The target is ferrous iron transport protein A from Acidobacteriota: MNLYQARSLSLLRISLISGGWGVRRNLNQLGLHVGDEISVVRKAPFGGPLVVDTRGHRVAIGRRLAEKIGVEVLP

The starting binder is an antibody Fv: VH: QVQLVQSGAEVKKPGSSVKVSCKASGGTFSIYTDSWVRQAPGQGLEWMGGISSTFGTTNYAQKFQGRVTITADESTSTAYMELSSLRSEDTAVYYCARVGYETDNGRVDRDQLEMIWGQGTTVTVSS VL: QSALTQPASVSASPGQSITISCTGTSSDVGRYDYVSWYQQHPGKAPKLLIFDVSERASGVSHRFSGSKSGNTASLTISGLQAEDEADYYCASELDDDDVVFGTGTKVTVL

Predicted complex (target, then binder):
């Protein structure tokens, strides 16, 4: 599943990043990589950004970028 | 505080087009989506579509696909919605709304979502 | 697609609590946590109250709370006040980026 589809407060691992150089650059600037463990903190309405927790700090991720991040739900 | 100011009321003939503007002022969102919602007289809310600050991508409600065009001009902080082939049932108040966060290098310090609405633009379609 | 189903009206006396239902399907309300609630006073733009099923937007009174069970979301207004008299709409998002609003509920404070 992609990050946009994940439930709030789910513990996730980034398994895949799809898309081109712009997607990868944006994720690198946010410090997000395949294998990272993250959780969804909040989901905005109307296709607005998500907030995720990564290693104890929070970043905002646009919907279209979140759709490019494959995740696995962790127990 | 961010404010959204919309263009003024319009009276249009059937078959024409209307383009409504929505200008943001008084602050900035670092990551956001601008959406358009309309409300016919005495009716409920109807989502039309939106445009994301990320990659400038648009999304349209299926009902309006092919008739609506949403654009943005980042240099003037203005979003636009254009609705073509107008009919009497397109008579409504058209709202823009912005939802998002202000960030510091992607980081969110205040964990409260903000949604700001424009004042609405009345579009009347009559012969 | 189809609007989410809400009661047409709800009324109560000041100080009472009310609950507004918002019934959709497993493809919208029942699928994801993208449920939001809006308040609209006559002649005014809507205002976001609740997003992410149960999270209050900035500046929204703790008297407003949201929840979801199955295909039905609920907005609860506790300690009803005169200024709560307004129209209330739920909204849910679909896989295809569409947003669907509820039919709206007029709340009357008696």
């Amino acid at each position: 599943m992609n990050l946009y589809q994940a439930r709030s407060l789910s513990l996730l691992r980034i398994s895949l990043i799809s898309g081109g150089w712009g997607v990868r650059r944006n994720l690198n600037q946010l410090g997000l990589h395949v294998g990272d463990e993250i959780s969804v903190v909040r989901k905005a309405p109307f296709g607005g950004p998500l907030v995720v927790d990564t290693r104890g700090h929070r970043v905002a991720i646009g919907r279209r970028l979140a759709e490019k991040i494959g995740v696995e739900v962790l127990p | 505080q961010v404010q959204l100011v919309q263009s003024g009321a319009e009276v249009k003939k059937p078959g024409s087009s209307v383009k409504v503007s929505c200008k943001a002022s008084g602050g900035t969102f670092s990551i956001y989506t601008d959406s358009w919602v309309r409300q016919a007289p005495g009716q409920g809310l109807e989502w039309m579509g939106g445009i994301s600050s990320t990659f400038g991508t648009t999304n349209y409600a299926q009902k309006f696909q092919g008739r609506v065009t949403i654009t943005a001009d980042e240099s003037t902080s203005t979003a636009y919605m254009e609705l073509s082939s107008l009919r009497s049932e397109d008579t409504a108040v058209y709202y823009c709304a912005r939802v998002g966060y202000e960030t510091d290098n992607g980081r969110v310090d205040r964990d409260q979502l903000e949604m700001i609405w424009g004042q609405g633009t009345t579009v009347t379609v009559s012969s | 697609q189809s609007a989410l189903t809400q009661p047409a009206s709800v009324s109560a006396s000041p100080g009472q609590s009310i609950t507004i239902s918002c019934t959709g399907t497993s493809s919208d309300v029942g699928r994801y946590d993208y449920v939001s609630w809006y308040q609209q006073h006559p002649g005014k733009a809507p205002k976001l109250l609740i997003f992410d099923v149960s999270e209050r937007a900035s500046g929204v009174s703790h008297r407003f709370s949201g929840s979801k069970s199955g295909n039905t979301a609920s907005l609860t207004i506790s300690g009803l006040q005169a200024e709560d008299e307004a129209d209330y709409y739920c909204a849910s998002e679909l896989d295809d980026d569409d947003v669907v609003f509820g039919t709206g509920t007029k709340v009357t404070v008696l």

The site centers on a target loop, A44 to P49, whose F46 sits between the antibody's heavy and light chains. Beside it lie a strand carrying R58, V59 and A60, and the positively charged R42, K43, R63 and R64.

Binder residues carry the prefix H: (heavy) or L: (light), target residues carry none, and numbering is sequential along each chain. Every structure and binding outcome here comes from computation rather than experiment.

## Variant 1: L:V99->T

L:V99, in CDR-L3, rests against target F46. Following the mutation, predicted binding is about the same, and the starting design remains the running best. Threonine keeps the F46 contact, probably because its branched shape is so close to valine's.

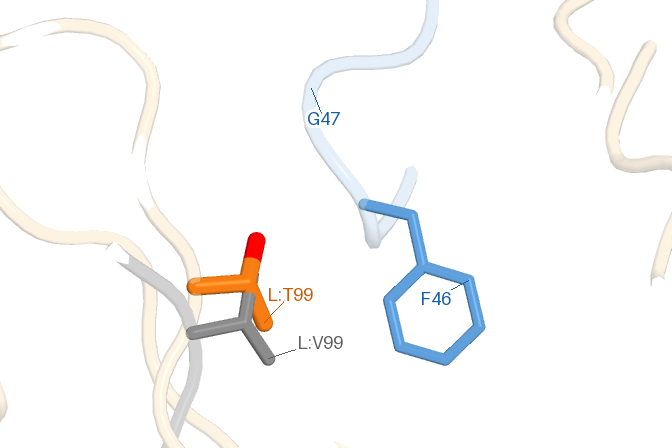
L:V99->T beside F46 and G47, with the old side chain gray, the new one orange and the target blue. In every panel, a dashed line is a polar contact in that particular model; the description keeps to bonds found in a majority of the models.

## Variant 2: H:R107->Y and H:L113->F

In CDR-H3, H:R107 touches target H57, and H:L113 touches A44 and P45. The predicted change in binding is negligible, so the pair is dropped. Both rings keep those contacts, with tyrosine adding V59 and phenylalanine R42. Nearby packing is lost, however, which may cancel any gain.

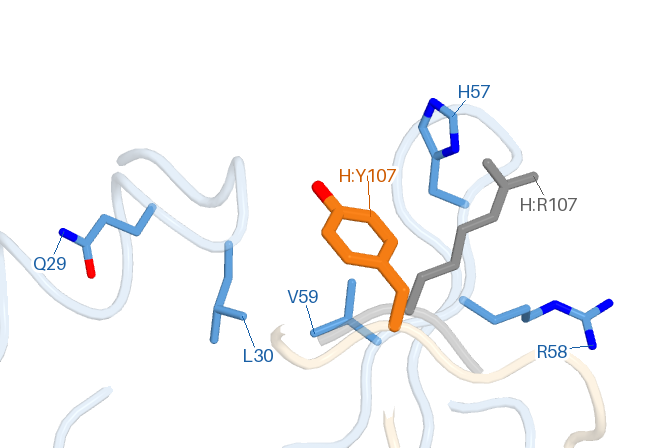
H:R107->Y with target H57, R58 and V59.

## Variant 3: H:S35->D

H:S35, in CDR-H1, lies against F46. This variant is predicted to be a far weaker binder than the running best. The complex cannot be modelled reliably, leaving no new contacts to read. A likely cause is the cost of burying a charge beside a hydrophobic ring.

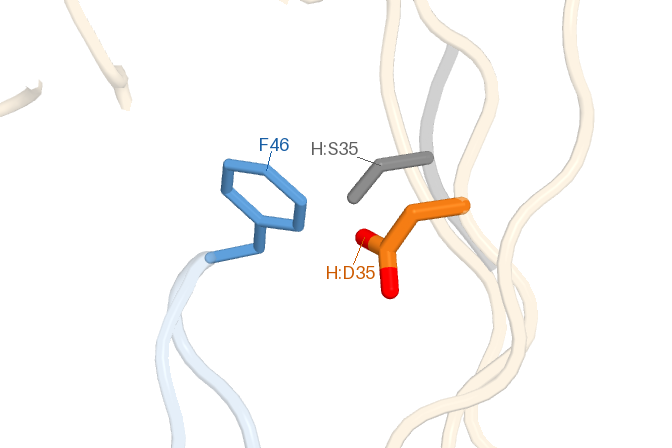
H:S35->D with target F46.

## Variant 4: H:T33->V

H:T33, also in CDR-H1, hydrogen-bonds to the backbone of G47. After the mutation, modelled binding is essentially unchanged, and threonine stays. Valine lacks the hydroxyl for that bond and leans on G48 instead, suggesting that the bond is replaceable.

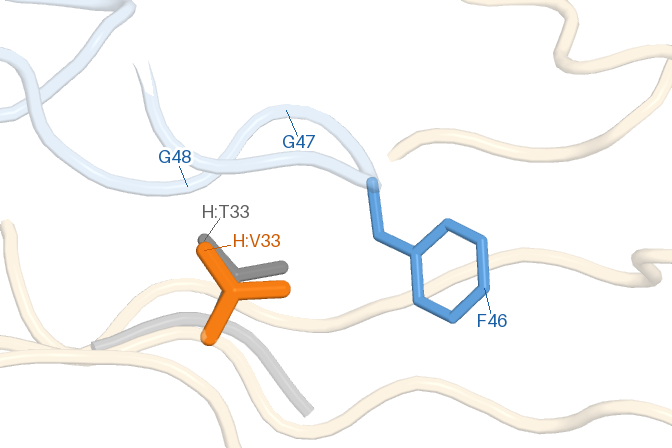
H:T33->V with target F46, G47 and G48.

## Variant 5: L:S36->V and L:D95->E

L:S36 in CDR-L1 grazes P45, and L:D95 in CDR-L3 grazes R63. Predicted binding decreases. Valine now packs against P45, while glutamate only brushes Q5 and R63. These contacts neither explain the decline nor show which mutation causes it.

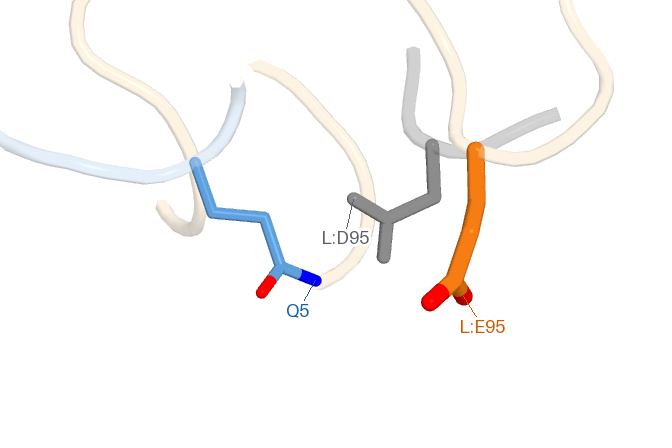
L:D95->E with target Q5.

## Variant 6: H:G100->L and L:D33->E

H:G100 in CDR-H3 lightly touches P49, and L:D33 in CDR-L1 forms a salt bridge with R7. The pair makes a weaker predicted binder. Glutamate keeps the bridge, but leucine finds no stable target contact, and CDR-H1 loses contacts with G47, I61 and G62. The added bulk may displace the heavy-chain loops, though neither mutation is tested alone.

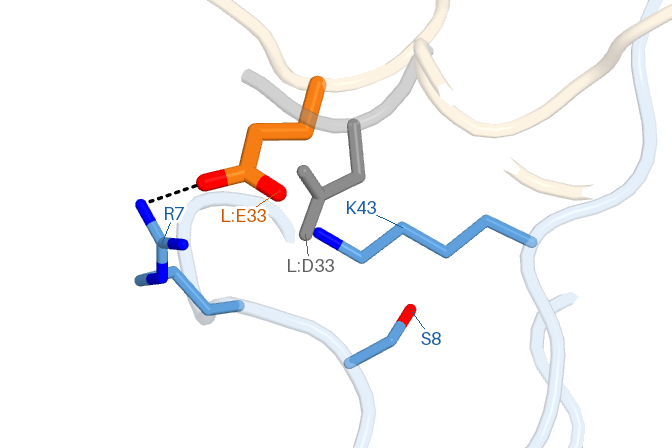
L:D33->E with target R7, S8 and K43.

## Variant 7: H:T58->V and L:D97->E

H:T58 in CDR-H2 just reaches R64. L:D97 in CDR-L3 forms salt bridges with R63 and R64, close to the like-charged E67. With both mutations, computed binding stays about level, and neither is kept. The valine's backbone hydrogen-bonds to R64, while glutamate keeps the R64 bridge but loses the one to R63. This may be an even trade.

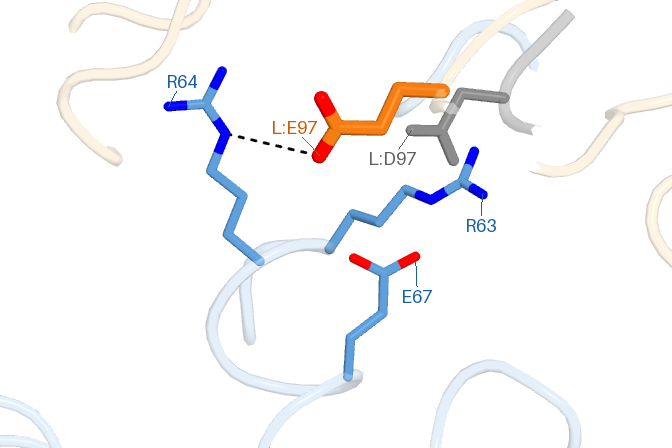
L:D97->E with target R63, R64 and E67.

## Variant 8: L:Y34->P

L:Y34 in CDR-L1 lies against Y4 and K43 and hydrogen-bonds to the Y4 backbone. Predicted binding increases, making this the new running best. Proline keeps only the K43 contact, while nearby L:S36 settles against P45. A smaller, more rigid residue may seat the loop better, although the contacts alone do not establish why.

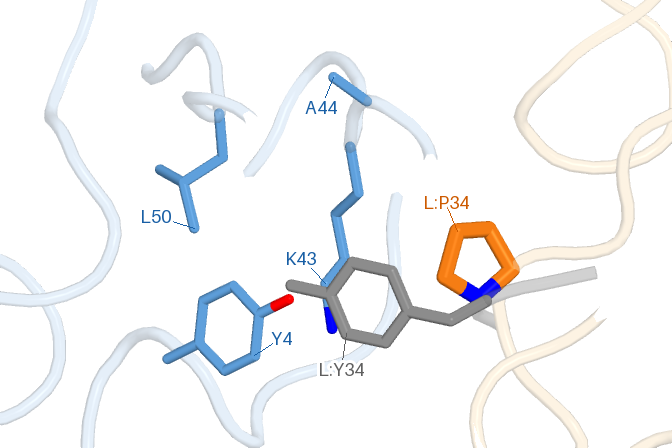
L:Y34->P with target Y4, K43 and A44.

## Variant 9: H:N59->W

H:N59 in CDR-H2 makes marginal contact with R63. The variant is predicted to bind about as well as the running best and is set aside. Tryptophan lies against R63 and R64, but H:F55 loses its R64 contact, so one ring may simply substitute for another.

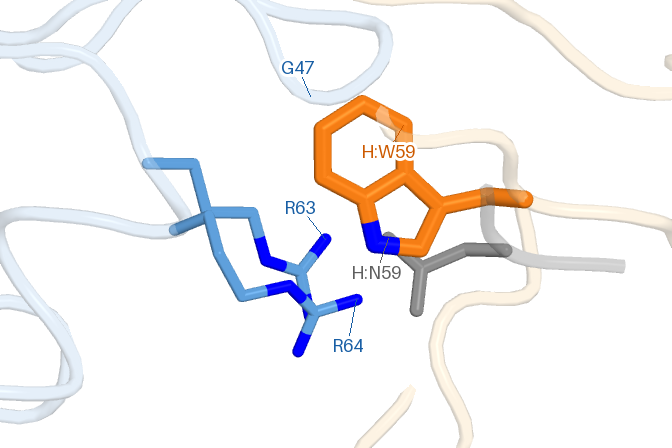
H:N59->W with target G47, R63 and R64.

## Variant 10: H:G106->P

H:G106 in CDR-H3 shares a backbone-to-backbone hydrogen bond with A60. Following the mutation, the complex shows impaired predicted binding. The bond survives and proline adds contact with target L30, so its own contacts do not explain the loss. Proline's ring may strain a loop shape that glycine adopts easily.

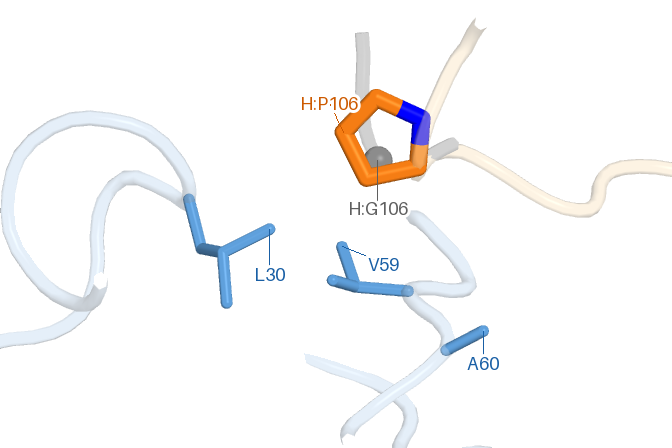
H:G106->P with target L30, V59 and A60.

## Variant 11: H:Q112->D and L:E93->D

H:Q112 in CDR-H3 has no consistent target contact. In the running best, L:E93 in CDR-L3 hydrogen-bonds to Y4. Computed binding rises, and both mutations join the running best.

L:D93 packs against P45 and F46 and hydrogen-bonds to the backbone of F46 and G47, restoring bonds that glutamate makes in the starting design. The shorter acid seems to fit here. H:D112 remains out of steady contact, but its charge may suit the basic site, so the credit cannot be assigned.

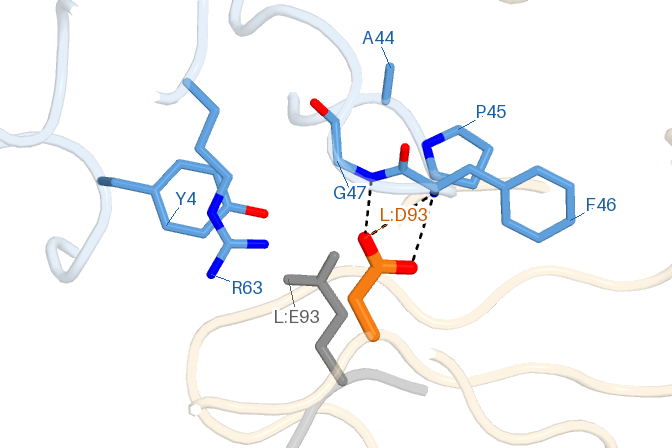
L:E93->D with target Y4, P45, F46, G47 and R63.

## Variant 12: H:V108->L and L:L94->T

H:V108 in CDR-H3 touches A60 and pairs its backbone with that of R58, while L:L94 in CDR-L3 grazes R63. This variant is a stronger predicted binder and becomes the running best. H:L108 keeps the hydrogen bond and packs against V51 and R58, and the L:T94 backbone bonds to R63. Leucine's longer reach, the added bond or both could be responsible.

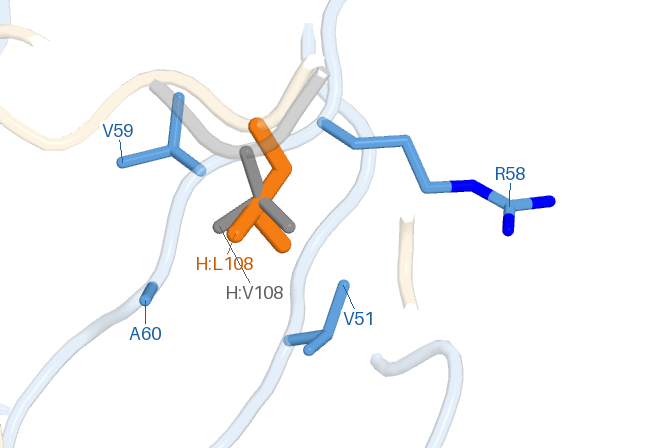
H:V108->L with target V51, R58, V59 and A60.

## Variant 13: H:I31->Q and H:L108->F

H:I31 in CDR-H1 touches P49, A60 and I61. H:L108 touches V51 and R58 and bonds to the R58 backbone. With these mutations, modelled binding is impaired. Glutamine loses I61, and phenylalanine shifts onto R58, V59 and A60, giving up V51 and the backbone bond. The ring may be too bulky, or glutamine too polar for its hydrophobic patch.

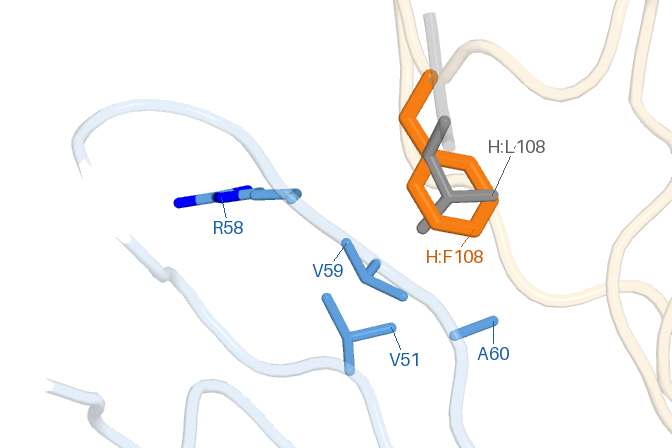
H:L108->F with target V51, R58, V59 and A60.

## Variant 14: L:Y32->F and L:F51->L

L:Y32 in CDR-L1 touches Y4 and Q5 and bonds to K43 through its backbone. Framework residue L:F51 lies against R42 and P45. Predicted binding falls. L:F32 loses Y4 and L:L51 loses R42, while their other contacts persist. Trimming either side chain could remove useful packing.

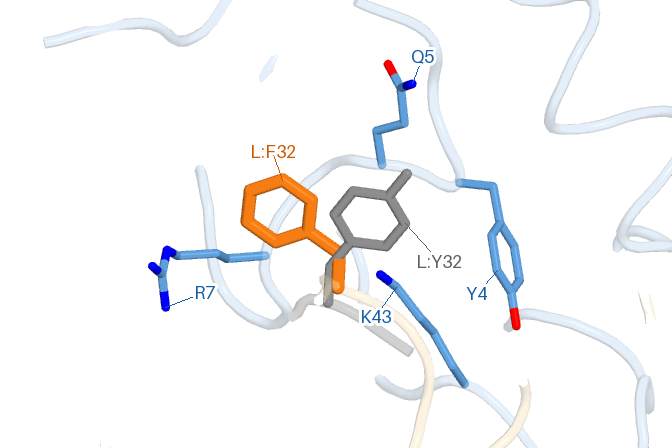
L:Y32->F with target Y4, Q5, R7 and K43.

## Variant 15: L:F51->W and L:D97->W

L:F51 again starts against R42 and P45, and L:D97 bridges to R63 and R64. The result is expected to be a weaker binder. L:W51 spreads across R42 to P45, and L:W97 touches R63, R64 and E67 but cannot form salt bridges. Extra packing may not repay the lost charge pairing, or either ring may crowd the interface.

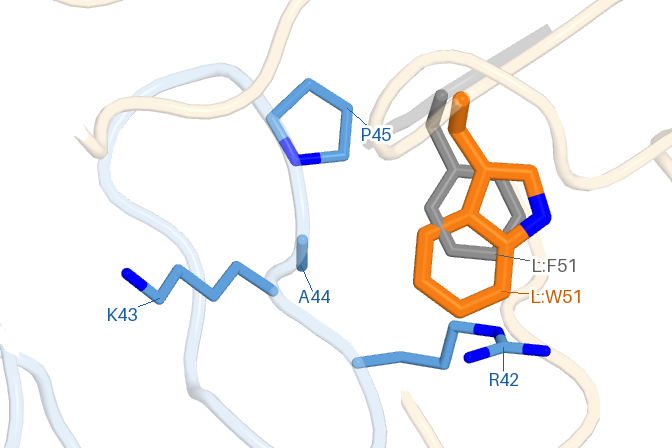
L:F51->W with target R42, K43, A44 and P45.

## Variant 16: H:T57->M and H:T103->D

H:T57 in CDR-H2 rests on R64, and H:T103 in CDR-H3 skims A60. Following these mutations, predicted binding weakens. Methionine keeps R64, aspartate has no stable target contact, and the bond between H:G106 and A60 disappears. Variants 1 and 7 lose that bond without penalty, so the cause remains unclear.

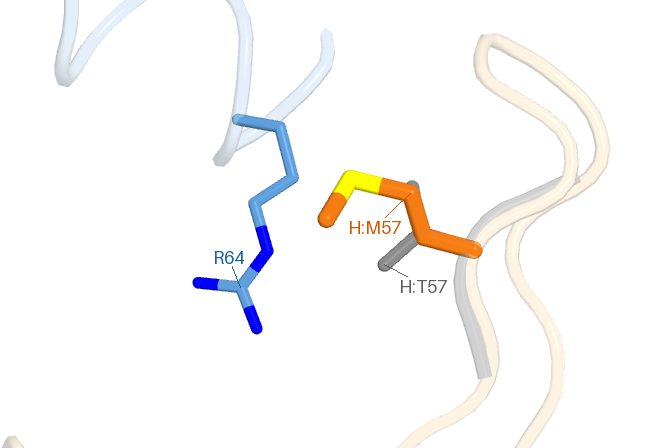
H:T57->M with target R64.

## What this target wants

The best design is variant 12, carrying H:V108->L, H:Q112->D, L:Y34->P, L:E93->D and L:L94->T. Its interface is modelled with confidence, and it is predicted to bind far better than the start.

Its sequence is: VH: QVQLVQSGAEVKKPGSSVKVSCKASGGTFSIYTDSWVRQAPGQGLEWMGGISSTFGTTNYAQKFQGRVTITADESTSTAYMELSSLRSEDTAVYYCARVGYETDNGRLDRDDLEMIWGQGTTVTVSS VL: QSALTQPASVSASPGQSITISCTGTSSDVGRYDPVSWYQQHPGKAPKLLIFDVSERASGVSHRFSGSKSGNTASLTISGLQAEDEADYYCASDTDDDDVVFGTGTKVTVL

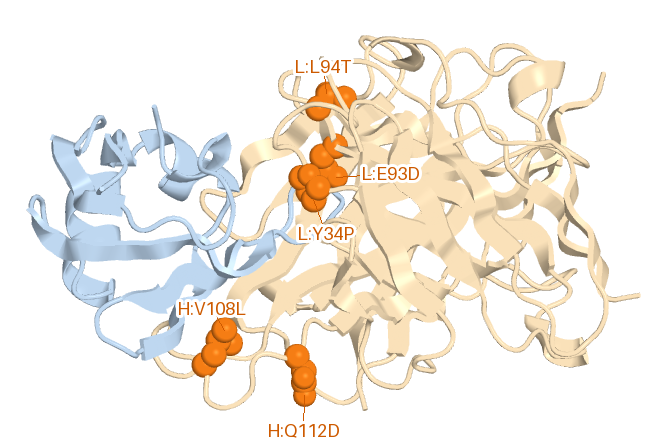
The whole final complex, with the target pale blue, the binder pale orange and the side chains that differ from the start as orange spheres.

The predictions favor a largely hydrophobic pocket for F46, formed by H:M115, H:W117, L:Y38, L:V99 and L:F101, with a small, uncharged serine at H:35. They favor acids facing the target's arginines: H:D111 and L:E55 at R42, L:D97 at R63 and R64, and L:D93 at R63, where it also bonds to the loop backbone.

Along the target strand, they favor a flexible glycine at H:106 and, judging from paired mutations, aliphatic side chains such as H:I31 and H:L108. On the light chain, proline at L:34 is the only gain traced to a single mutation, while paired variants support L:T94 and keeping L:Y32 and L:F51.

Above all, the predictions argue against aspartate at H:35, next to F46. They also discourage proline at H:106 and bulky rings added just for contact, since no variant that introduces a larger aromatic side chain improves predicted binding.